The target is an L,D-TPase catalytic domain-containing protein from Leptolyngbyaceae.

Target sequence: MLLFIIGGAMVGLGQRNGLDRYAQALQSSAPLDTSAPSEEPAMGPRAYDTRLVVDLSDRVVYLYRHDKIKARYRVAIGQKGWETPQGNFRIKQMIPHPTWQHPLTDEIFPPGLDNPLGDRWIGFAADTTMKIGFHGTREINSIGKAVSHGCLRMTNQNVRSLYEEVSLGTIVTVRP

Starting minibinder sequence: DLNNPKTREGQIIAFLALLVKIEEKALEILGELIRQGYSKEALKTLTKEYIDTVAEQIERNKHLFQ

This is the structural model for those sequences.
Amino acid sequence: MLLFIIGGAMVGLGQRNGLDRYAQALQSSAPLDTSAPSEEPAMGPRAYDTRLVVDLSDRVVYLYRHDKIKARYRVAIGQKGWETPQGNFRIKQMIPHPTWQHPLTDEIFPPGLDNPLGDRWIGFAADTTMKIGFHGTREINSIGKAVSHGCLRMTNQNVRSLYEEVSLGTIVTVRP
Amino acid sequence: DLNNPKTREGQIIAFLALLVKIEEKALEILGELIRQGYSKEALKTLTKEYIDTVAEQIERNKHLFQ
């Protein structure tokens, strides 16, 4: 289907200020609330004794406390063409019960059954176009698969558990 | 009255305006992904999501054309 067939050429100028929010929501998993992304993350207590290792081959996040594995959680990862970015990051954003806005329709989904982010958002990578983090899902059959647009999906129970074990500034390492 | 959301005609106009907005946003996203060097696979995935989004909106609104 050609893009212009449905909308035609009668479209005027789009909303320019929506592009940054649009790019942030492009992965369908970024939360609507992107307040003050230039804020320096506070360093919570788990920045100093806890680190996360996302192993993309295992499709698991390992939680280390005092350099020992305390927990491991299965995750969905980015699909081909939308690979979860590798490298070393720190948690920059933590939001309980996030609100989500659909990137194409602008439809706003409050916390609840129809919100694809589930119960928690834990963001660790971002630019003007993309936000990557851990979030919940009700689509439990996706866990352990390379099916996302880069975010790491977890069951709601597991993302709630992870949320209690990390802080702003906790190190996140994403490896192959 | 084309601005009246209580008439069938007003509802049709609102639906068409929504399709136009969806197309605008899809083109803006595609342009940004191209500028950032996203792969052909990523562009194909977004195209499918655009098509699926339009199809869902048509399904929700097809009663307006009955």

All the structures and outcomes described here were predicted by a model, and none was measured in an experiment.

The first trial made two mutations in the binder's first helix, A26→Y and E32→A, and the design ranked far higher than the start. E32 had rested against the target's T129, whereas the shorter alanine had no lasting contact. Y26 only grazed the target's L104, as A26 had. The binder shifted on the target, but the contacts do not explain the gain, and neither mutation can be credited alone. Both were carried forward into the working design.

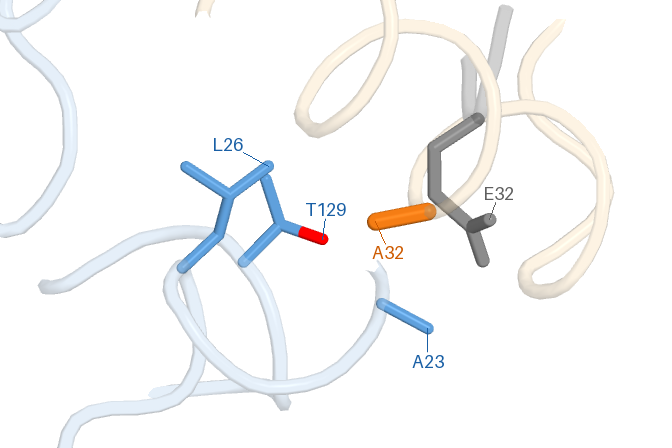
E32→A beside target A23, L26 and T129, with the old side chain in gray, the new one in orange and the target's residues in blue. Each close-up shows one of several predicted models, with close polar atoms joined by dashes; only those that persist from model to model count as bonds in the text.

Trial 2, R35→K near the end of the first helix, left the ranking essentially unchanged. The arginine had only brushed the target's A23, and in a shifted pose the lysine found no regular partner. Exchanging one positive side chain for another at the edge of the interface apparently mattered little. The working design kept R35.

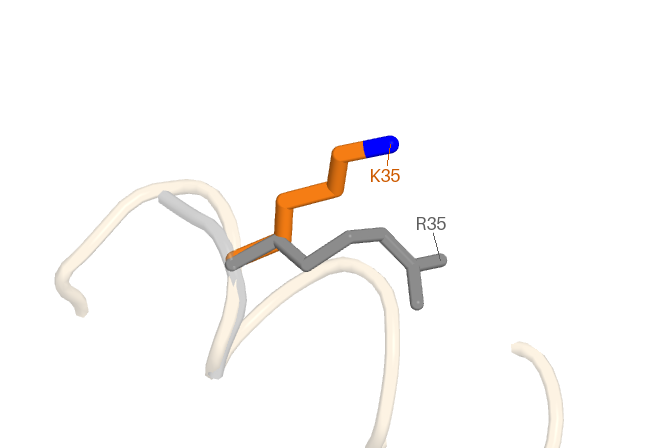
R35→K, with the old binder laid onto the new pose and no target residue near enough to draw.

With A42→N in the second helix, trial 3 ranked far lower than the working design. A42 had fitted against the target's G81 and W82, and after the mutation the binder could not be placed reliably. Glycine has no side chain, so an alanine methyl can come very close to it. The larger, polar asparagine probably did not fit that space, and it was dropped.

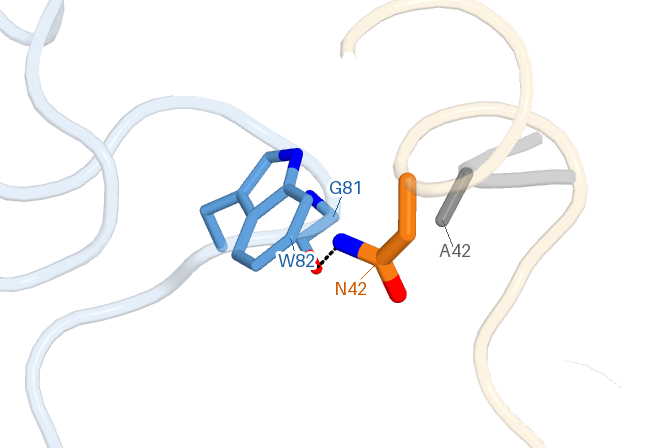
A42→N beside target G81 and W82.

Trial 4 combined L33→Y in the first helix with E49→M in the second, and it ranked far lower. Y33 lay against the target's W82, as the leucine had. M49 gave up the glutamate's hydrogen bond to target H149 and leaned on target L26 and L104 instead. As the pose moved, binder K21 gained a hydrogen bond to the backbone of target T105, and binder E41 met target K80. Losing the bond to H149 may have outweighed these additions, though the tyrosine could also be responsible. Neither mutation was kept.

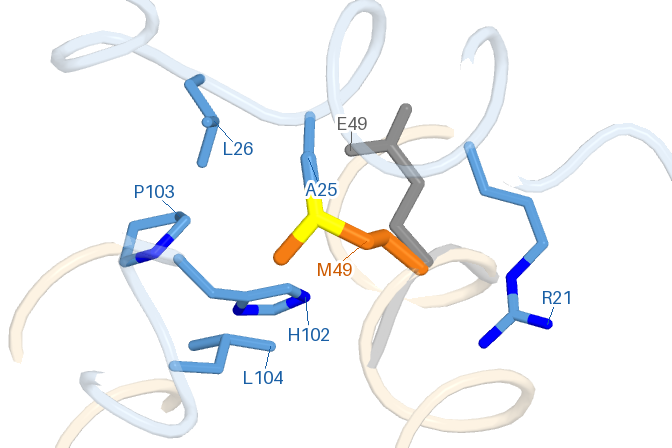
E49→M near target L26, H102, P103 and L104, with the old binder overlaid on the new pose.

In trial 5, K25→I in the first helix and Y38→N in the loop between the helices sent the design far lower in the ranking. K25 had lain along the target's L104 and formed a salt bridge with its D106, while Y38 had rested on its W82. No dependable pose emerged for the mutant. Isoleucine cannot form a salt bridge and asparagine lacks tyrosine's broad ring, so either loss could have mattered. Both mutations were discarded.

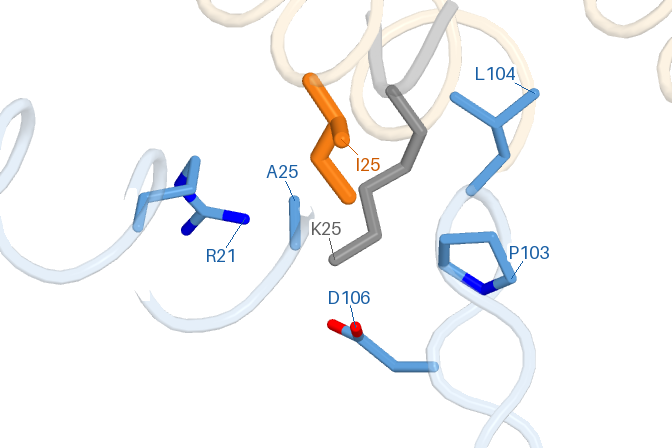
K25→I near target P103, L104 and D106.

Trial 6 introduced K40→D early in the second helix and ranked higher, becoming the working design. Neither residue was in steady contact with the target. The binder did move, and its K21 gained a hydrogen bond to the backbone of target T105. The benefit was presumably indirect. Aspartate often suits the start of a helix, for instance, although the contacts cannot confirm that explanation.

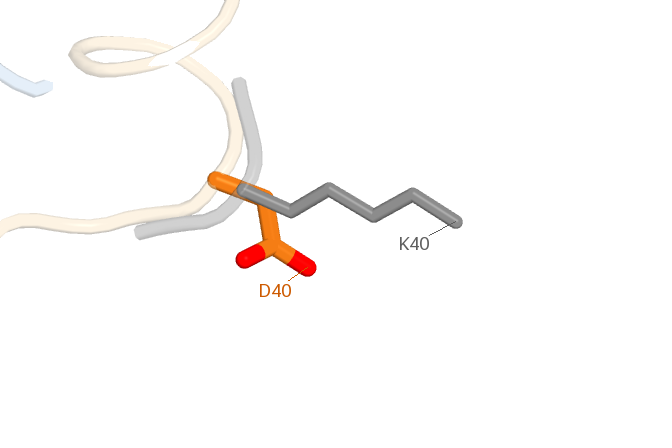
K40→D, with the old binder superimposed on the new pose and no target residue within drawing range.

K21→E, a charge reversal in the first helix, ranked lower in trial 7. Besides its bond to the backbone of target T105, K21 had made a salt bridge with target D106. The glutamate lost both and only skimmed target L104, while the altered pose brought binder Y38 against target M130. A negative charge near the acidic D106 is a plausible cause of the drop. The working design retained K21.

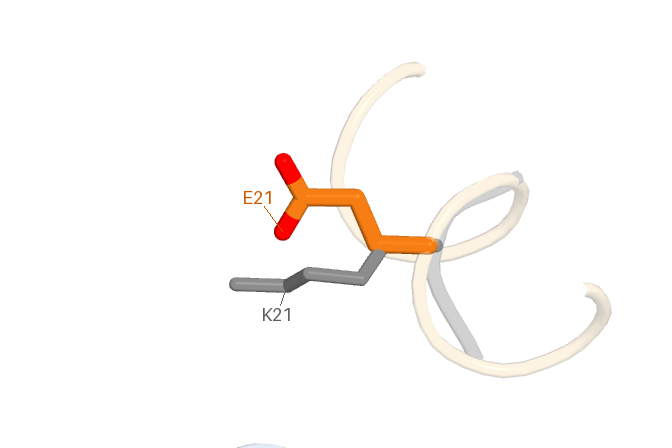
K21→E, with the old binder laid onto the new pose and no target residue close enough to show.

Trial 8 made the mutation A42→F, and the result ranked far lower. Where alanine had tucked against the target's G81 and W82, phenylalanine left the model unable to settle on a pose. An aromatic ring might seem a good partner for tryptophan, but this hydrophobic replacement fared much like the polar asparagine, which suggests that size was the problem. A42 stayed.

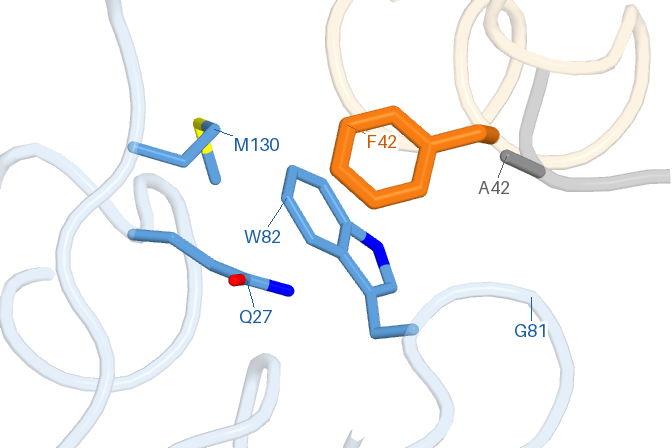
A42→F among target Q27, G81, W82 and M130.

In trial 9, the design carrying L33→R ranked lower. The arginine preserved leucine's contact with target W82 and also reached target T129, hydrogen bonding to its side chain and backbone. The pose shifted, and binder T45 came against W82 too. Extra hydrogen bonds need not be a net gain, and here they may not have repaid the cost of partly burying a charge. The mutation was set aside.

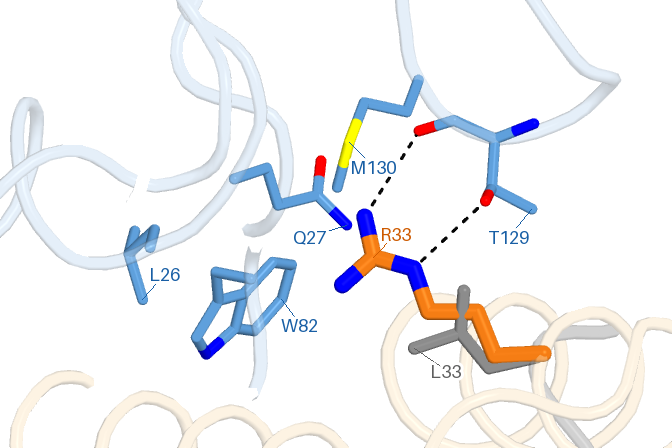
L33→R near target W82, T129 and M130, with the old binder overlaid on the new pose.

Trial 10 tried L33→M and ranked lower than the working design. The methionine lay against the target's T129 instead of its W82, and as the binder moved, its A42 lost contact with target G81. Being hydrophobic was apparently not enough at this position. Leucine's compact, branched shape may sit better against W82 than a longer side chain does, and L33 remained.

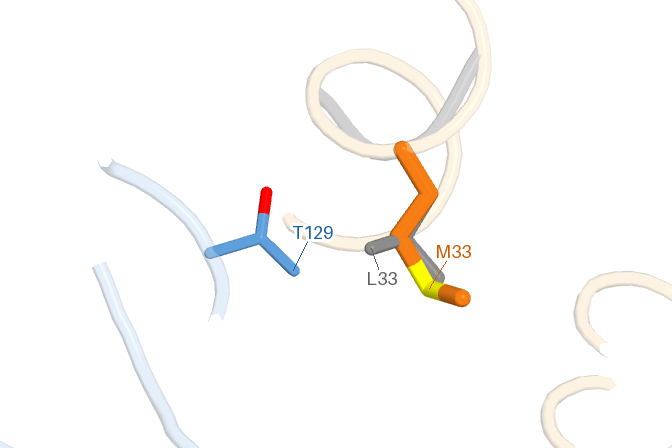
L33→M beside target T129, with the old binder superimposed on the new pose.

Trial 11 reversed a charge in the first helix with E23→R, and the design ranked higher. In the starting design, E23 had hydrogen bonded to the backbone of target F4 and G7, but by now it only grazed target I6. The arginine had no persistent contact, and in the shifted pose binder A42 drew away from target G81. These contacts do not account for the improvement. R23 joined the working design.

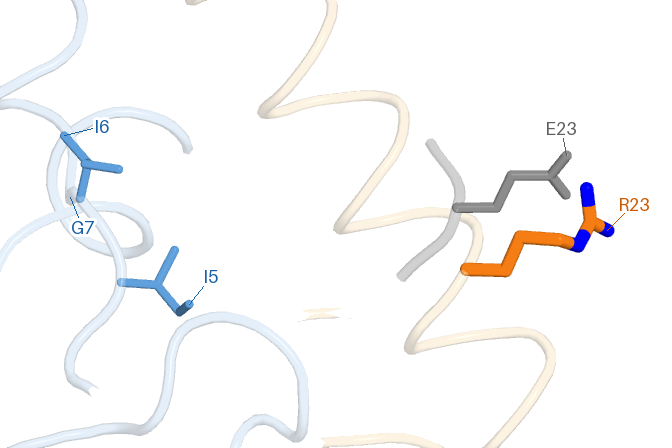
E23→R near target I5, I6 and G7.

With T53→H in the second helix, trial 12 came out far lower in the ranking. T53 had sat against the target's L104. The histidine kept that contact and added target Y22, while binder L18 met target T105 and binder A42 returned to target G81. The added contacts give no clear reason for the fall, though the bulkier ring may have pushed the binder into a less favorable position. The threonine was kept.

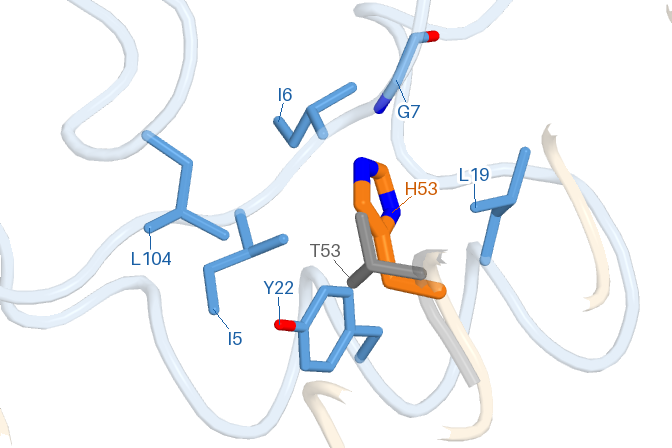
T53→H near target I6, Y22 and L104, with the old binder laid onto the new pose.

Trial 13 paired I29→Q in the first helix with E49→W in the second and ranked far lower. I29 had rested on target Q27, while E49 had touched target L3 and hydrogen bonded to target H149. The mutant's placement was too uncertain to read new contacts from. Making position 29 polar could have hurt, as could replacing the partner of H149 with a large ring. Neither mutation went forward.

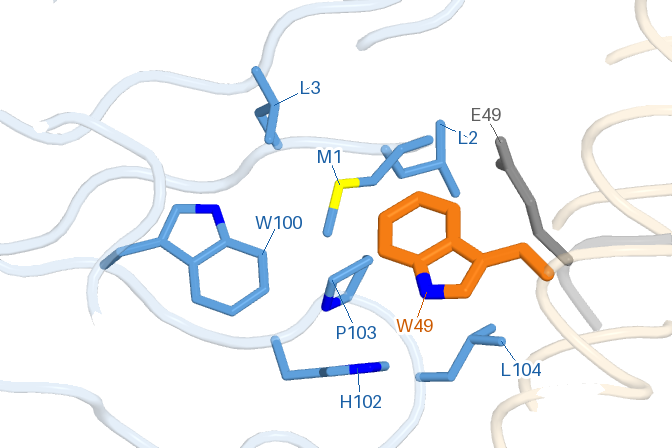
E49→W near target L3, W100, H102 and L104.

In trial 14, K21→R in the first helix and L46→F in the second together ranked higher. R21 did not maintain the lysine's salt bridge with target D106, or any other steady contact. F46, however, reached the target's I6 and W82, where leucine had had no regular partner. In the adjusted pose, binder A42 regained target G81 and binder T45 hydrogen bonded to W82. Fuller packing around that tryptophan is a plausible explanation, but the mutations were not tested separately. Both entered the working design.

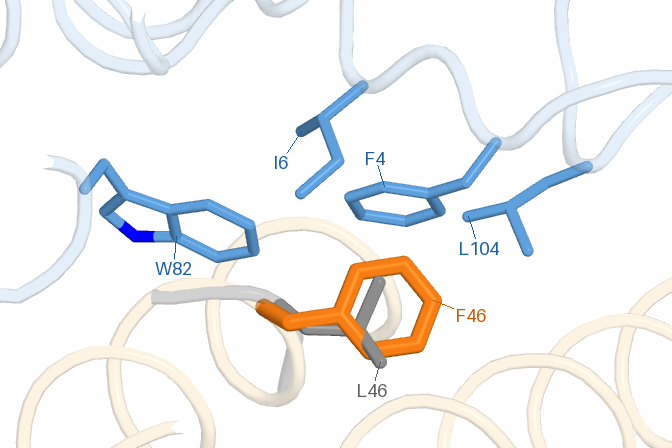
L46→F among target F4, I6, W82 and L104, with the old binder overlaid on the new pose.

Trial 15 replaced two glutamates in the second helix, through E41→F and E49→K, and ranked lower. E41 had lain against the target's K80 and G81, whereas F41, in a shifted pose, kept only K80. K49 lost the hydrogen bond to target H149 and merely brushed that residue and target L104. Losing this bond may have hurt, and so may removing a negative charge beside K80. Both glutamates stayed.

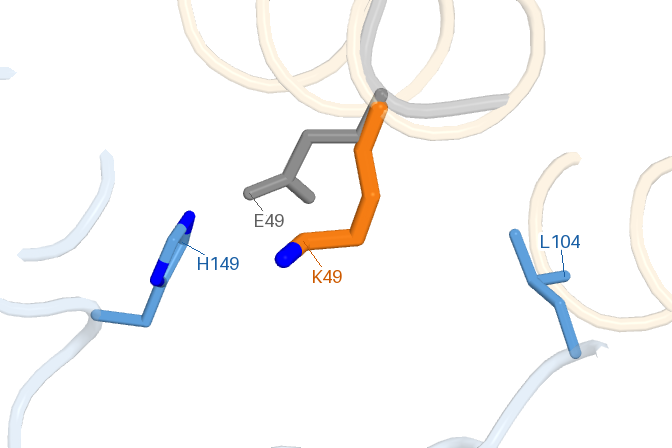
E49→K beside target L104 and H149, with the old binder superimposed on the new pose.

A42→Y and T53→L, both in the second helix, ranked far lower in trial 16. A42 had nestled against target G81 and W82, and T53 against target L104, but the mutant had no trustworthy pose. Crowding by tyrosine would fit the earlier results at position 42, although the leucine may have contributed. Neither was adopted.

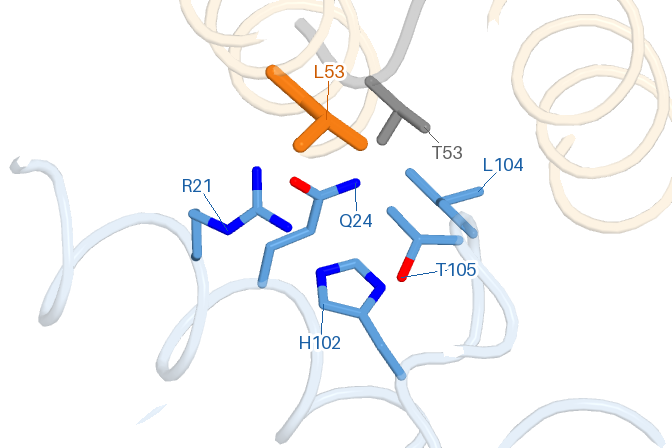
T53→L near target H102, L104 and T105.

The best design overall was the one from trial 14, which carried K21→R, E23→R, A26→Y, E32→A, K40→D and L46→F. It ranked far higher than the start, and its interface was predicted with confidence.

Final sequence: DLNNPKTREGQIIAFLALLVRIREKYLEILGALIRQGYSDEALKTFTKEYIDTVAEQIERNKHLFQ

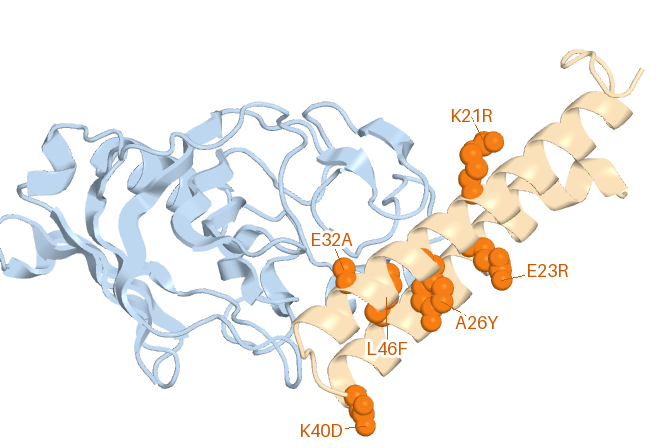
The whole final complex, with the target in pale blue, the binder in pale orange and the side chains that differ from the start as orange spheres.

The predictions favor a binder that fits closely around the target's W82 and L104. Around W82, that means leucine at binder position 33, a small alanine at 42 and a hydrogen-bonding threonine at 45. The best design also had aromatic rings at 38 and 46, though neither position was tested alone. On the target's stretch from P103 to T105, the packing came from binder I22, I29, the long side chain of K25 and a compact T53.

Around these patches, the predictions favor matched polar partners. Binder K25 and R60 supplied positive charges for target D106 and E107, and binder E41 lay beside target K80. Hydrogen bonds joined binder Q36 to target T128 and T129, binder Y38 to target D127, and binder E49 to target H149. Every design that replaced E49 ranked lower, although each carried a second mutation.

The predictions argue against larger side chains at binder positions 42 and 53, longer substitutes for L33 and a negative charge at 21. They also favor exploring positions with little direct contact, since D40 and R23 each raised the ranking while several mutations that added contacts lowered it.